The surface this binder covers on the histidine-containing phosphotransfer protein of Punica granatum is mostly helical, with a short loop alongside. It combines a hydrophobic patch, acidic side chains and a polar stretch around a histidine. The binder is a 63-residue miniprotein that meets it with two helices. All structures and binding outcomes here come from computer prediction, not from measurement.

Target sequence: MEVGELQQSLMDYMNSLRSQEILDSQFGQLQRLQDESSPNFVAEVLTLFFTDSKDLIKELSEALNQQNVDFKEVDSCVHQLKGSSASIGAQRLKKTCIDFSRFCNEKNRQACLKCLEQMREEFNLVRSKLNGLLQIEKQIVAAGGSIPIMDL

Starting binder sequence: SYLRRRRKLRRLRLLAEEYEEAREEFKEAFALYRRGGISEEELREAYRRWVYARYLLDEVASE

Backbone model:
């Protein structure tokens, strides 16, 4: 596939993720931090995001399964995931964190458990889509092209 | 009220500065990590400070 076709494919892919609210324009801001001195910045930040988010989701599950739920501890984990989701532009996951935090403030364990299941689904979805995005980026770089940036 | 809006804007400016500082600290940590100058744990700590600063900024912006 030619470089221009790969670049257009990535742009279409990003536009699709934006229209589905899986990503927002903050992903473009993340991309703008990548430069000659940090040529794999986006890929490595996303790797940190996947690992950290997986750990946070595990911590949330363990905290919600305690006999006496510490809702401040739960809310703290949710805030961390909300911040990381916002930083990379994972819009749907961020919205799930907002709902989760509301239920934590209400001390509603059952609603938090439902939000946790939705959070797992949204995390798996965005991780799958971003891994697909990174594969297209690898093909563009291998073909000698530059990576297109998401529009603001 | 006007005074409440002014206080919110001042808070937003302070948090935006802290967010930008944390972002630059993370970029520096990232560069050091690539050269073997810091551990993965230290890089992850810088990452967490950066993303938490974003959380604080967004909280005030949505009030």
């Amino acid at each position: 596939m030619e470089v221009g076709e790969l670049q257009q494919s990535l742009m279409d892919y990003m536009n699709s993720l934006r229209s589905q609210e899986i990503l927002d324009s903050q992903f473009g801001q993340l991309q703008r931090l990548q430069d000659e001195s940090s040529p794999n910045f986006v890929a490595e930040v996303l790797t940190l995001f996947f690992t950290d988010s997986k750990d946070l989701i595990k911590e949330l599950s363990e905290a919600l399964n305690q006999q006496n739920v510490d809702f401040k501890e739960v809310d703290s984990c949710v805030h961390q995931l909300k911040g990381s989701s916002a930083s990379i532009g994972a819009q749907r996951l961020k919205k799930t964190c907002i709902d989760f935090s509301r239920f934590c403030n209400e001390k509603n364990r059952q609603a938090c458990l439902k939000c946790l299941e939705q959070m797992r689904e949204e995390f798996n979805l965005v991780r799958s889509k971003l891994n697909g995005l990174l594969q297209i980026e690898k093909q563009i770089v291998a073909a000698g092209g530059s990576i297109p940036i998401m529009d603001l | 009220s006007y005074l409440r809006r002014r206080r919110k804007l001042r808070r937003l400016r302070l948090l935006a500065e802290e967010y930008e500082e944390a972002r630059e600290e993370f970029k520096e940590a990232f560069a050091l990590y690539r050269r073997g100058g810091i551990s993965e744990e230290e890089l992850r700590e810088a990452y967490r400070r950066w993303v938490y600063a974003r959380y604080l900024l967004d909280e005030v912006a949505s009030e």

Each candidate is made from the best design so far and compared with it. In a swap such as Y55R, the number always refers to the binder.

What does Y55R do in the binder's second helix? The candidate is predicted to bind more weakly. Tyr55 hydrogen-bonds to the target's His79 and rests against both His79 and Lys82. With arginine, the binder cannot be placed reliably. Losing the ring and putting a positive charge near a lysine may both contribute.

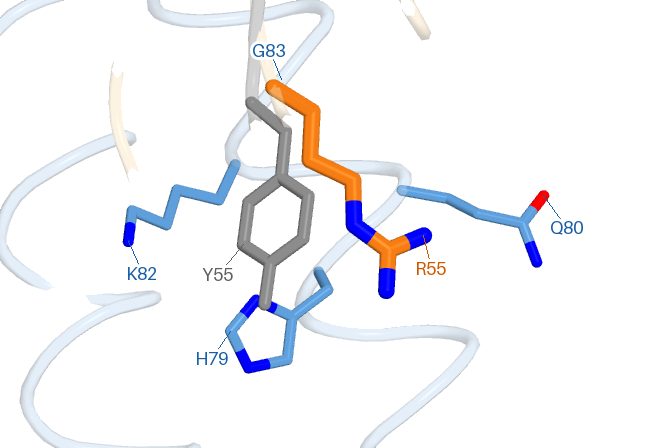
The Y55R swap by target His79, Gln80, Lys82 and Gly83, with the old side chain gray, the new one orange and target residues blue. Dashes in these pictures mark polar contacts in a single prediction; some don't hold up in repeat predictions, and the text doesn't count them.

How does Y47M fare on the same helix? The predicted effect is strongly negative. Tyr47 lies against the target's Leu48 and Asp52, and the methionine version has no dependable docked structure. A flexible chain is probably a poor substitute for a broad, rigid ring here.

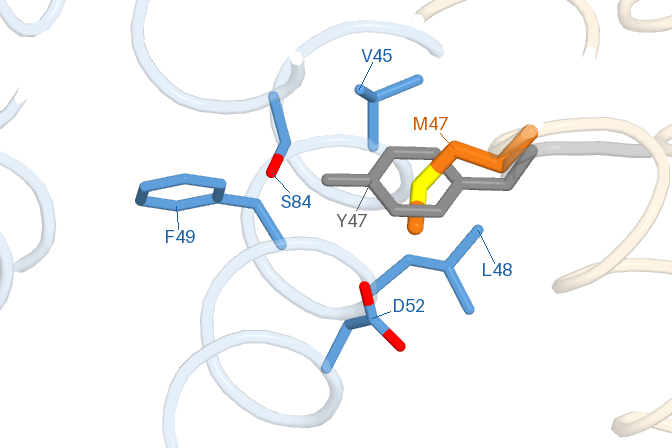
Y47M with target Val45, Leu48, Phe49, Asp52 and Ser84.

What happens one turn along, with W50V? This candidate is predicted to bind much more weakly. Trp50 touches the target's Val45, whereas valine leaves the binding arrangement uncertain. Although still hydrophobic, it may be too short to fill the space. The starting design remains the best so far.

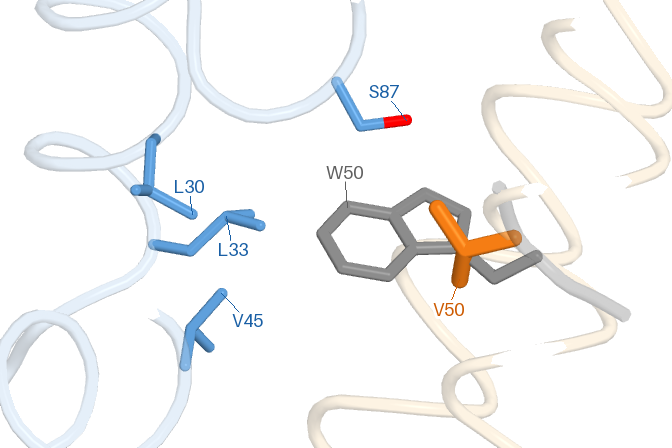
W50V with target Leu30, Leu33, Val45 and Ser87.

What about R23V, in the first helix? The predicted effect is positive. Both arginine and valine contact the target's Leu33, but valine does so without bringing a charge to a nonpolar neighbor, which may explain the gain. Elsewhere, the binder's Arg44 settles against target Asp52, and Trp50 reaches target Leu30. R23V is carried forward.

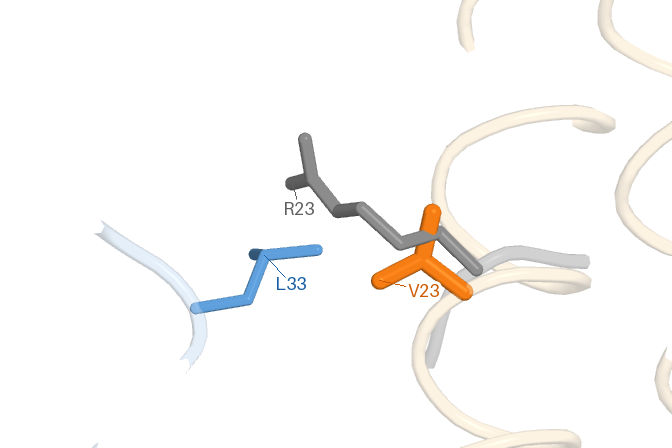
R23V beside target Leu33.

What comes of K27E + F30M, both in the first helix? The pair is predicted to bind more weakly. Lys27 hydrogen-bonds to the backbone of target Leu33, forms a salt bridge with Asp35 and leans on Phe41. Glutamate only grazes Leu33 and Phe41, and its charge should repel Asp35. Phe30 covers the target's Ser38, Phe41 and Glu44, while methionine retains only Glu44. Either swap could account for the decline.

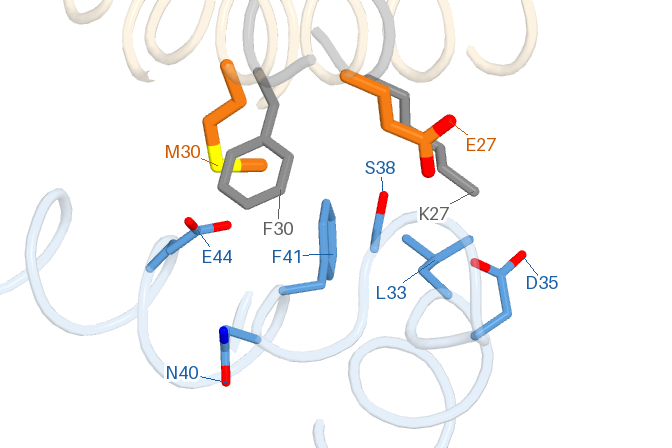
K27E + F30M with target Leu33, Asp35, Ser38, Asn40, Phe41 and Glu44.

How does the second helix respond to R48M? Predicted binding is weaker. Arg48 forms a salt bridge with target Asp52, while neutral methionine touches Gln80 instead. The binder's Arg44 also loses its bridge to Asp55, and Leu43 leaves target Leu48. New contacts, including a hydrogen bond from binder Tyr19 to target Gln26, apparently do not compensate.

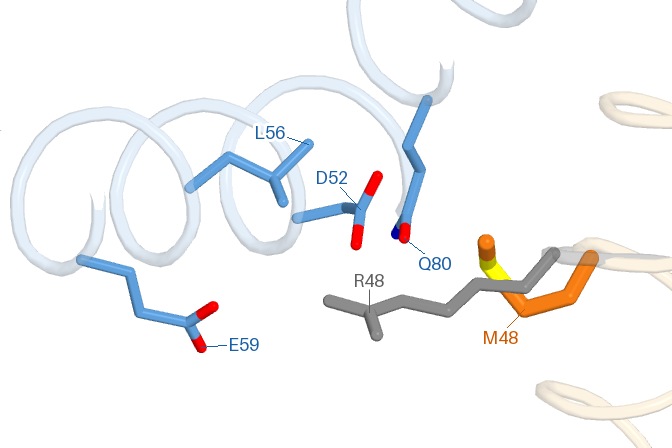
R48M with target Asp52, Leu56, Glu59 and Gln80.

What does L43G do, earlier in that helix? It has a large negative predicted effect. Leu43 sits against the target's Leu48, and glycine, lacking a side chain, makes no lasting contact. Packing by the binder's Arg44, Arg54 and Tyr55 also loosens, perhaps because glycine tends to destabilize helices.

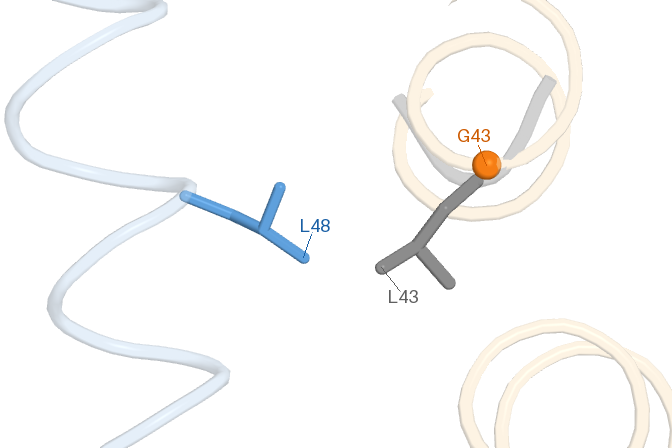
L43G beside target Leu48.

Where does W50M lead? The candidate is predicted to bind much more weakly. In the best design so far, Trp50 spans the target's Leu30, Val45 and Ser87. Methionine merely brushes Phe41 and Val45, and binder Leu43, Arg44 and Tyr55 lose packing too. Together with the valine result, this suggests that hydrophobicity without a ring is insufficient here.

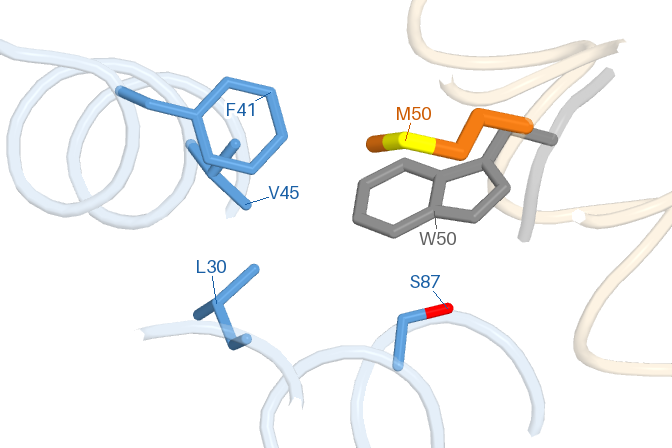
W50M with target Leu30, Phe41, Val45 and Ser87.

And what of Y47N? Its predicted effect is strongly negative. Tyr47 now contacts the target's Leu48, Phe49 and Asp52, whereas the small, polar asparagine keeps only Leu48. On the other helix, binder Phe30 slips off target Ser38 and Phe41. As with methionine, the missing ring is a plausible cause.

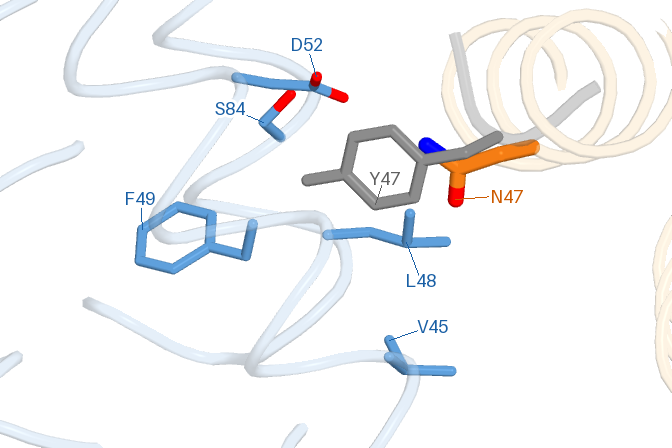
Y47N with target Val45, Leu48, Phe49, Asp52 and Ser84.

How does L43V compare with the best design so far? It is predicted to bind more weakly. Valine does not hold leucine's contact with target Leu48, and binder Phe30 shifts toward that residue, away from Ser38 and Phe41. The penalty is smaller than with glycine, but both results suggest that leucine's reach matters.

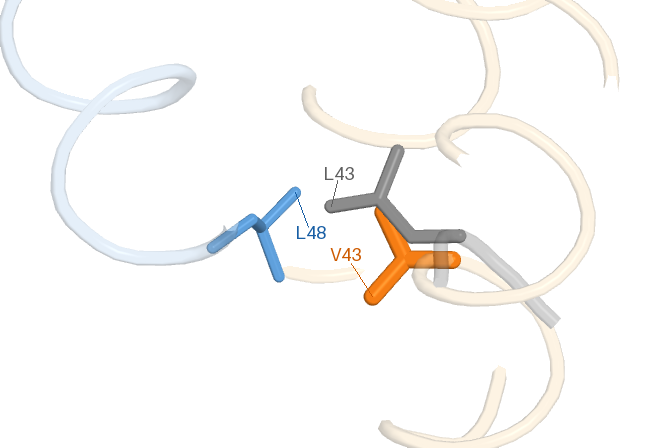
L43V beside target Leu48.

What follows from W50V + Y55Q? Predicted binding is much weaker, and no trustworthy complex emerges. The swaps remove the ring that covers target Leu30, Val45 and Ser87 and the ring that meets His79 and Lys82. W50V alone already carried a large predicted penalty, so the effect of glutamine cannot be separated out.

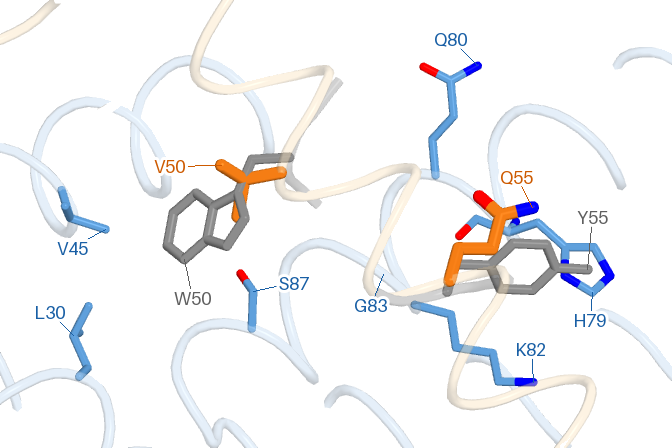
W50V + Y55Q with target Leu30, Val45, His79, Gln80, Lys82, Gly83 and Ser87.

How does R44H + Y47N turn out? The predicted effect is strongly negative, with the binder's placement unresolved. Arg44 forms salt bridges with target Asp52 and Asp55, which the shorter, usually neutral histidine is unlikely to replace. However, Y47N removes the ring over Leu48 and Phe49 and was costly alone, so histidine's share is unknown.

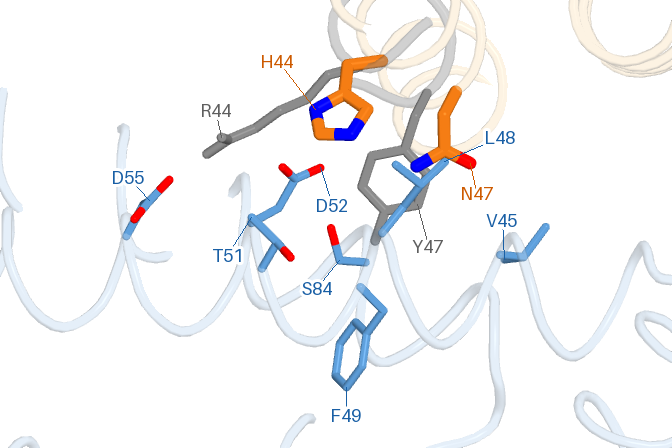
R44H + Y47N with target Val45, Leu48, Phe49, Thr51, Asp52, Asp55 and Ser84.

What does K27N do by itself? The candidate is predicted to bind much more weakly and has no reliable bound position. Asparagine lacks the charge that pairs Lys27 with target Asp35, and probably the length to reach the Leu33 backbone. The contacts do not explain why it fares worse than the earlier pair containing glutamate.

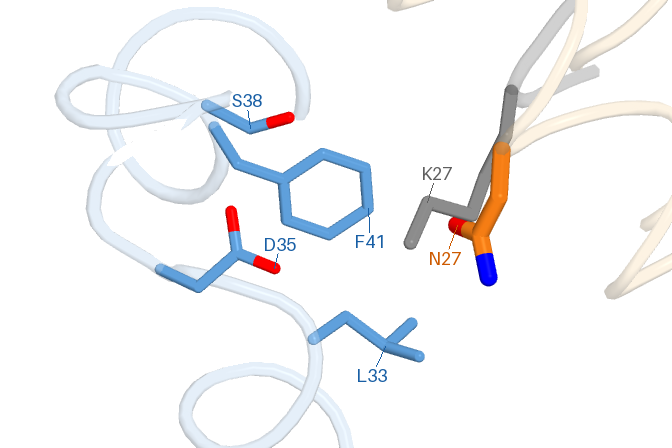
K27N with target Leu33, Asp35, Ser38 and Phe41.

What happens with R4T, near the start of the first helix? This candidate is predicted to bind more tightly. Neither residue makes sustained contact with the target, and the only interface change is that binder Trp50 loses touch with target Ser87. The contacts leave the gain unexplained. R4T joins R23V in the best design so far.

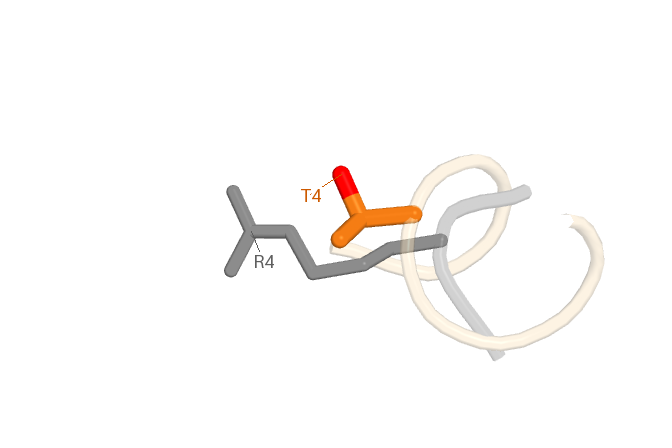
R4T, with no target residue close enough to be drawn.

How does F26L play out in the middle of that helix? The predicted effect is positive. Phe26 contacts the target's Phe41, Val45 and Leu48, while leucine keeps only Phe41. Binder Phe30 takes over Val45 and Leu48, and Lys27 picks up Ser38 as Phe30 leaves it. The smaller side chain may let its neighbors seat better, even though binder Arg48 gives up some contact with target Asp52 and Gln80. F26L is kept.

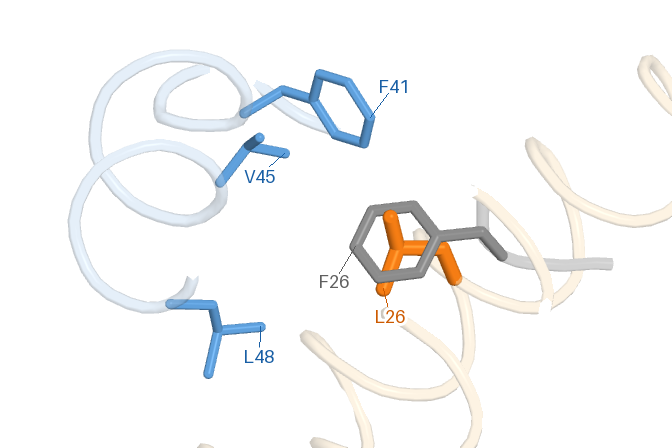
F26L with target Phe41, Val45 and Leu48.

What does W50F + R54Y bring to the second helix? The pair is predicted to bind more tightly. Phe50 touches target Ser87 but gives up tryptophan's contacts with Leu30 and Val45. Arg54 by now rests only on Ser87, whereas Tyr54 lies against Gln26, Ala86 and Ser87 and hydrogen-bonds to Gln26. Binder Asp58 also gains a salt bridge with target Lys94. Tyrosine's wider coverage may offset the smaller ring at 50, but neither swap is tested alone. Both are kept.

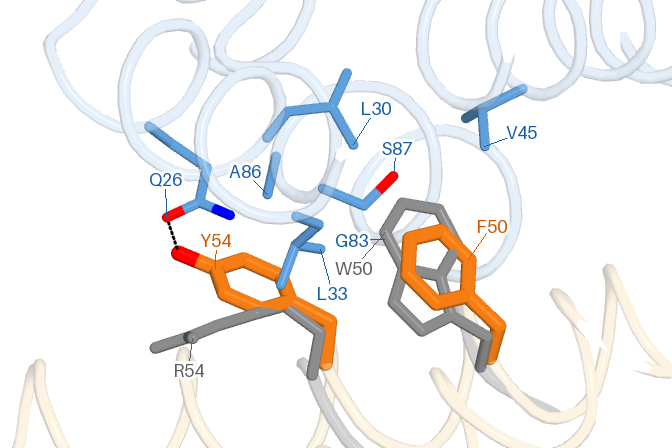
W50F + R54Y with target Gln26, Leu30, Leu33, Val45, Gly83, Ala86 and Ser87.

The best design overall therefore carries R4T + R23V + F26L + W50F + R54Y. It is predicted to bind much more tightly than the starting design, and its modelled interface is confident.

Final binder sequence: SYLTRRRKLRRLRLLAEEYEEAVEELKEAFALYRRGGISEEELREAYRRFVYAYYLLDEVASE

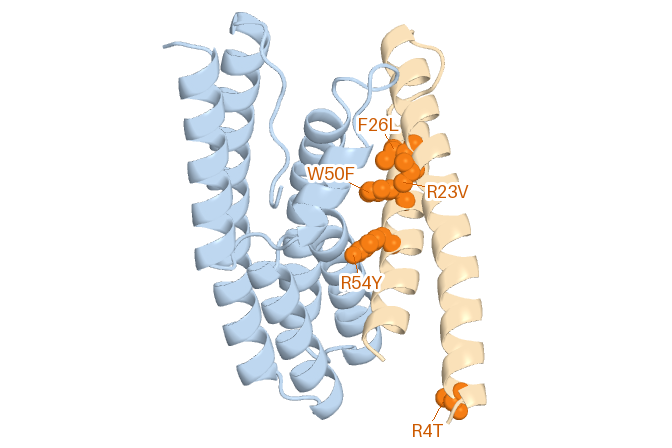
The final complex, with the target pale blue, the binder pale orange and the side chains that differ from the start as orange spheres.

Over the target's hydrophobic patch of Leu33, Phe41, Val45 and Leu48, the predictions favor well-fitted nonpolar side chains: binder Val23, Leu26, Phe30 and Leu43, together with the ring of Tyr47. Bigger is not always better, as position 26 shows, but avoid shortening Leu43 or replacing Tyr47 with a flexible or small polar residue.

Around the target's acidic residues, they favor long, positive side chains: Lys27 for Asp35, and Arg48 and Arg44 for Asp52 and Asp55. Avoid neutralizing 27 or 48; the evidence for 44 is less direct. The final model also pairs binder Arg34 with target Glu44, and binder Asp58 and Glu59 with target Lys94 and Lys82, although none of these is tested by a swap.

Toward target Gln26, His79 and Ser87, the predictions favor aromatic rings. Position 50 works in the models as tryptophan, or as phenylalanine alongside Tyr54, while valine and methionine are best avoided. At 54 and 55, the favored design uses tyrosines, which can both pack and hydrogen-bond against this polar surface.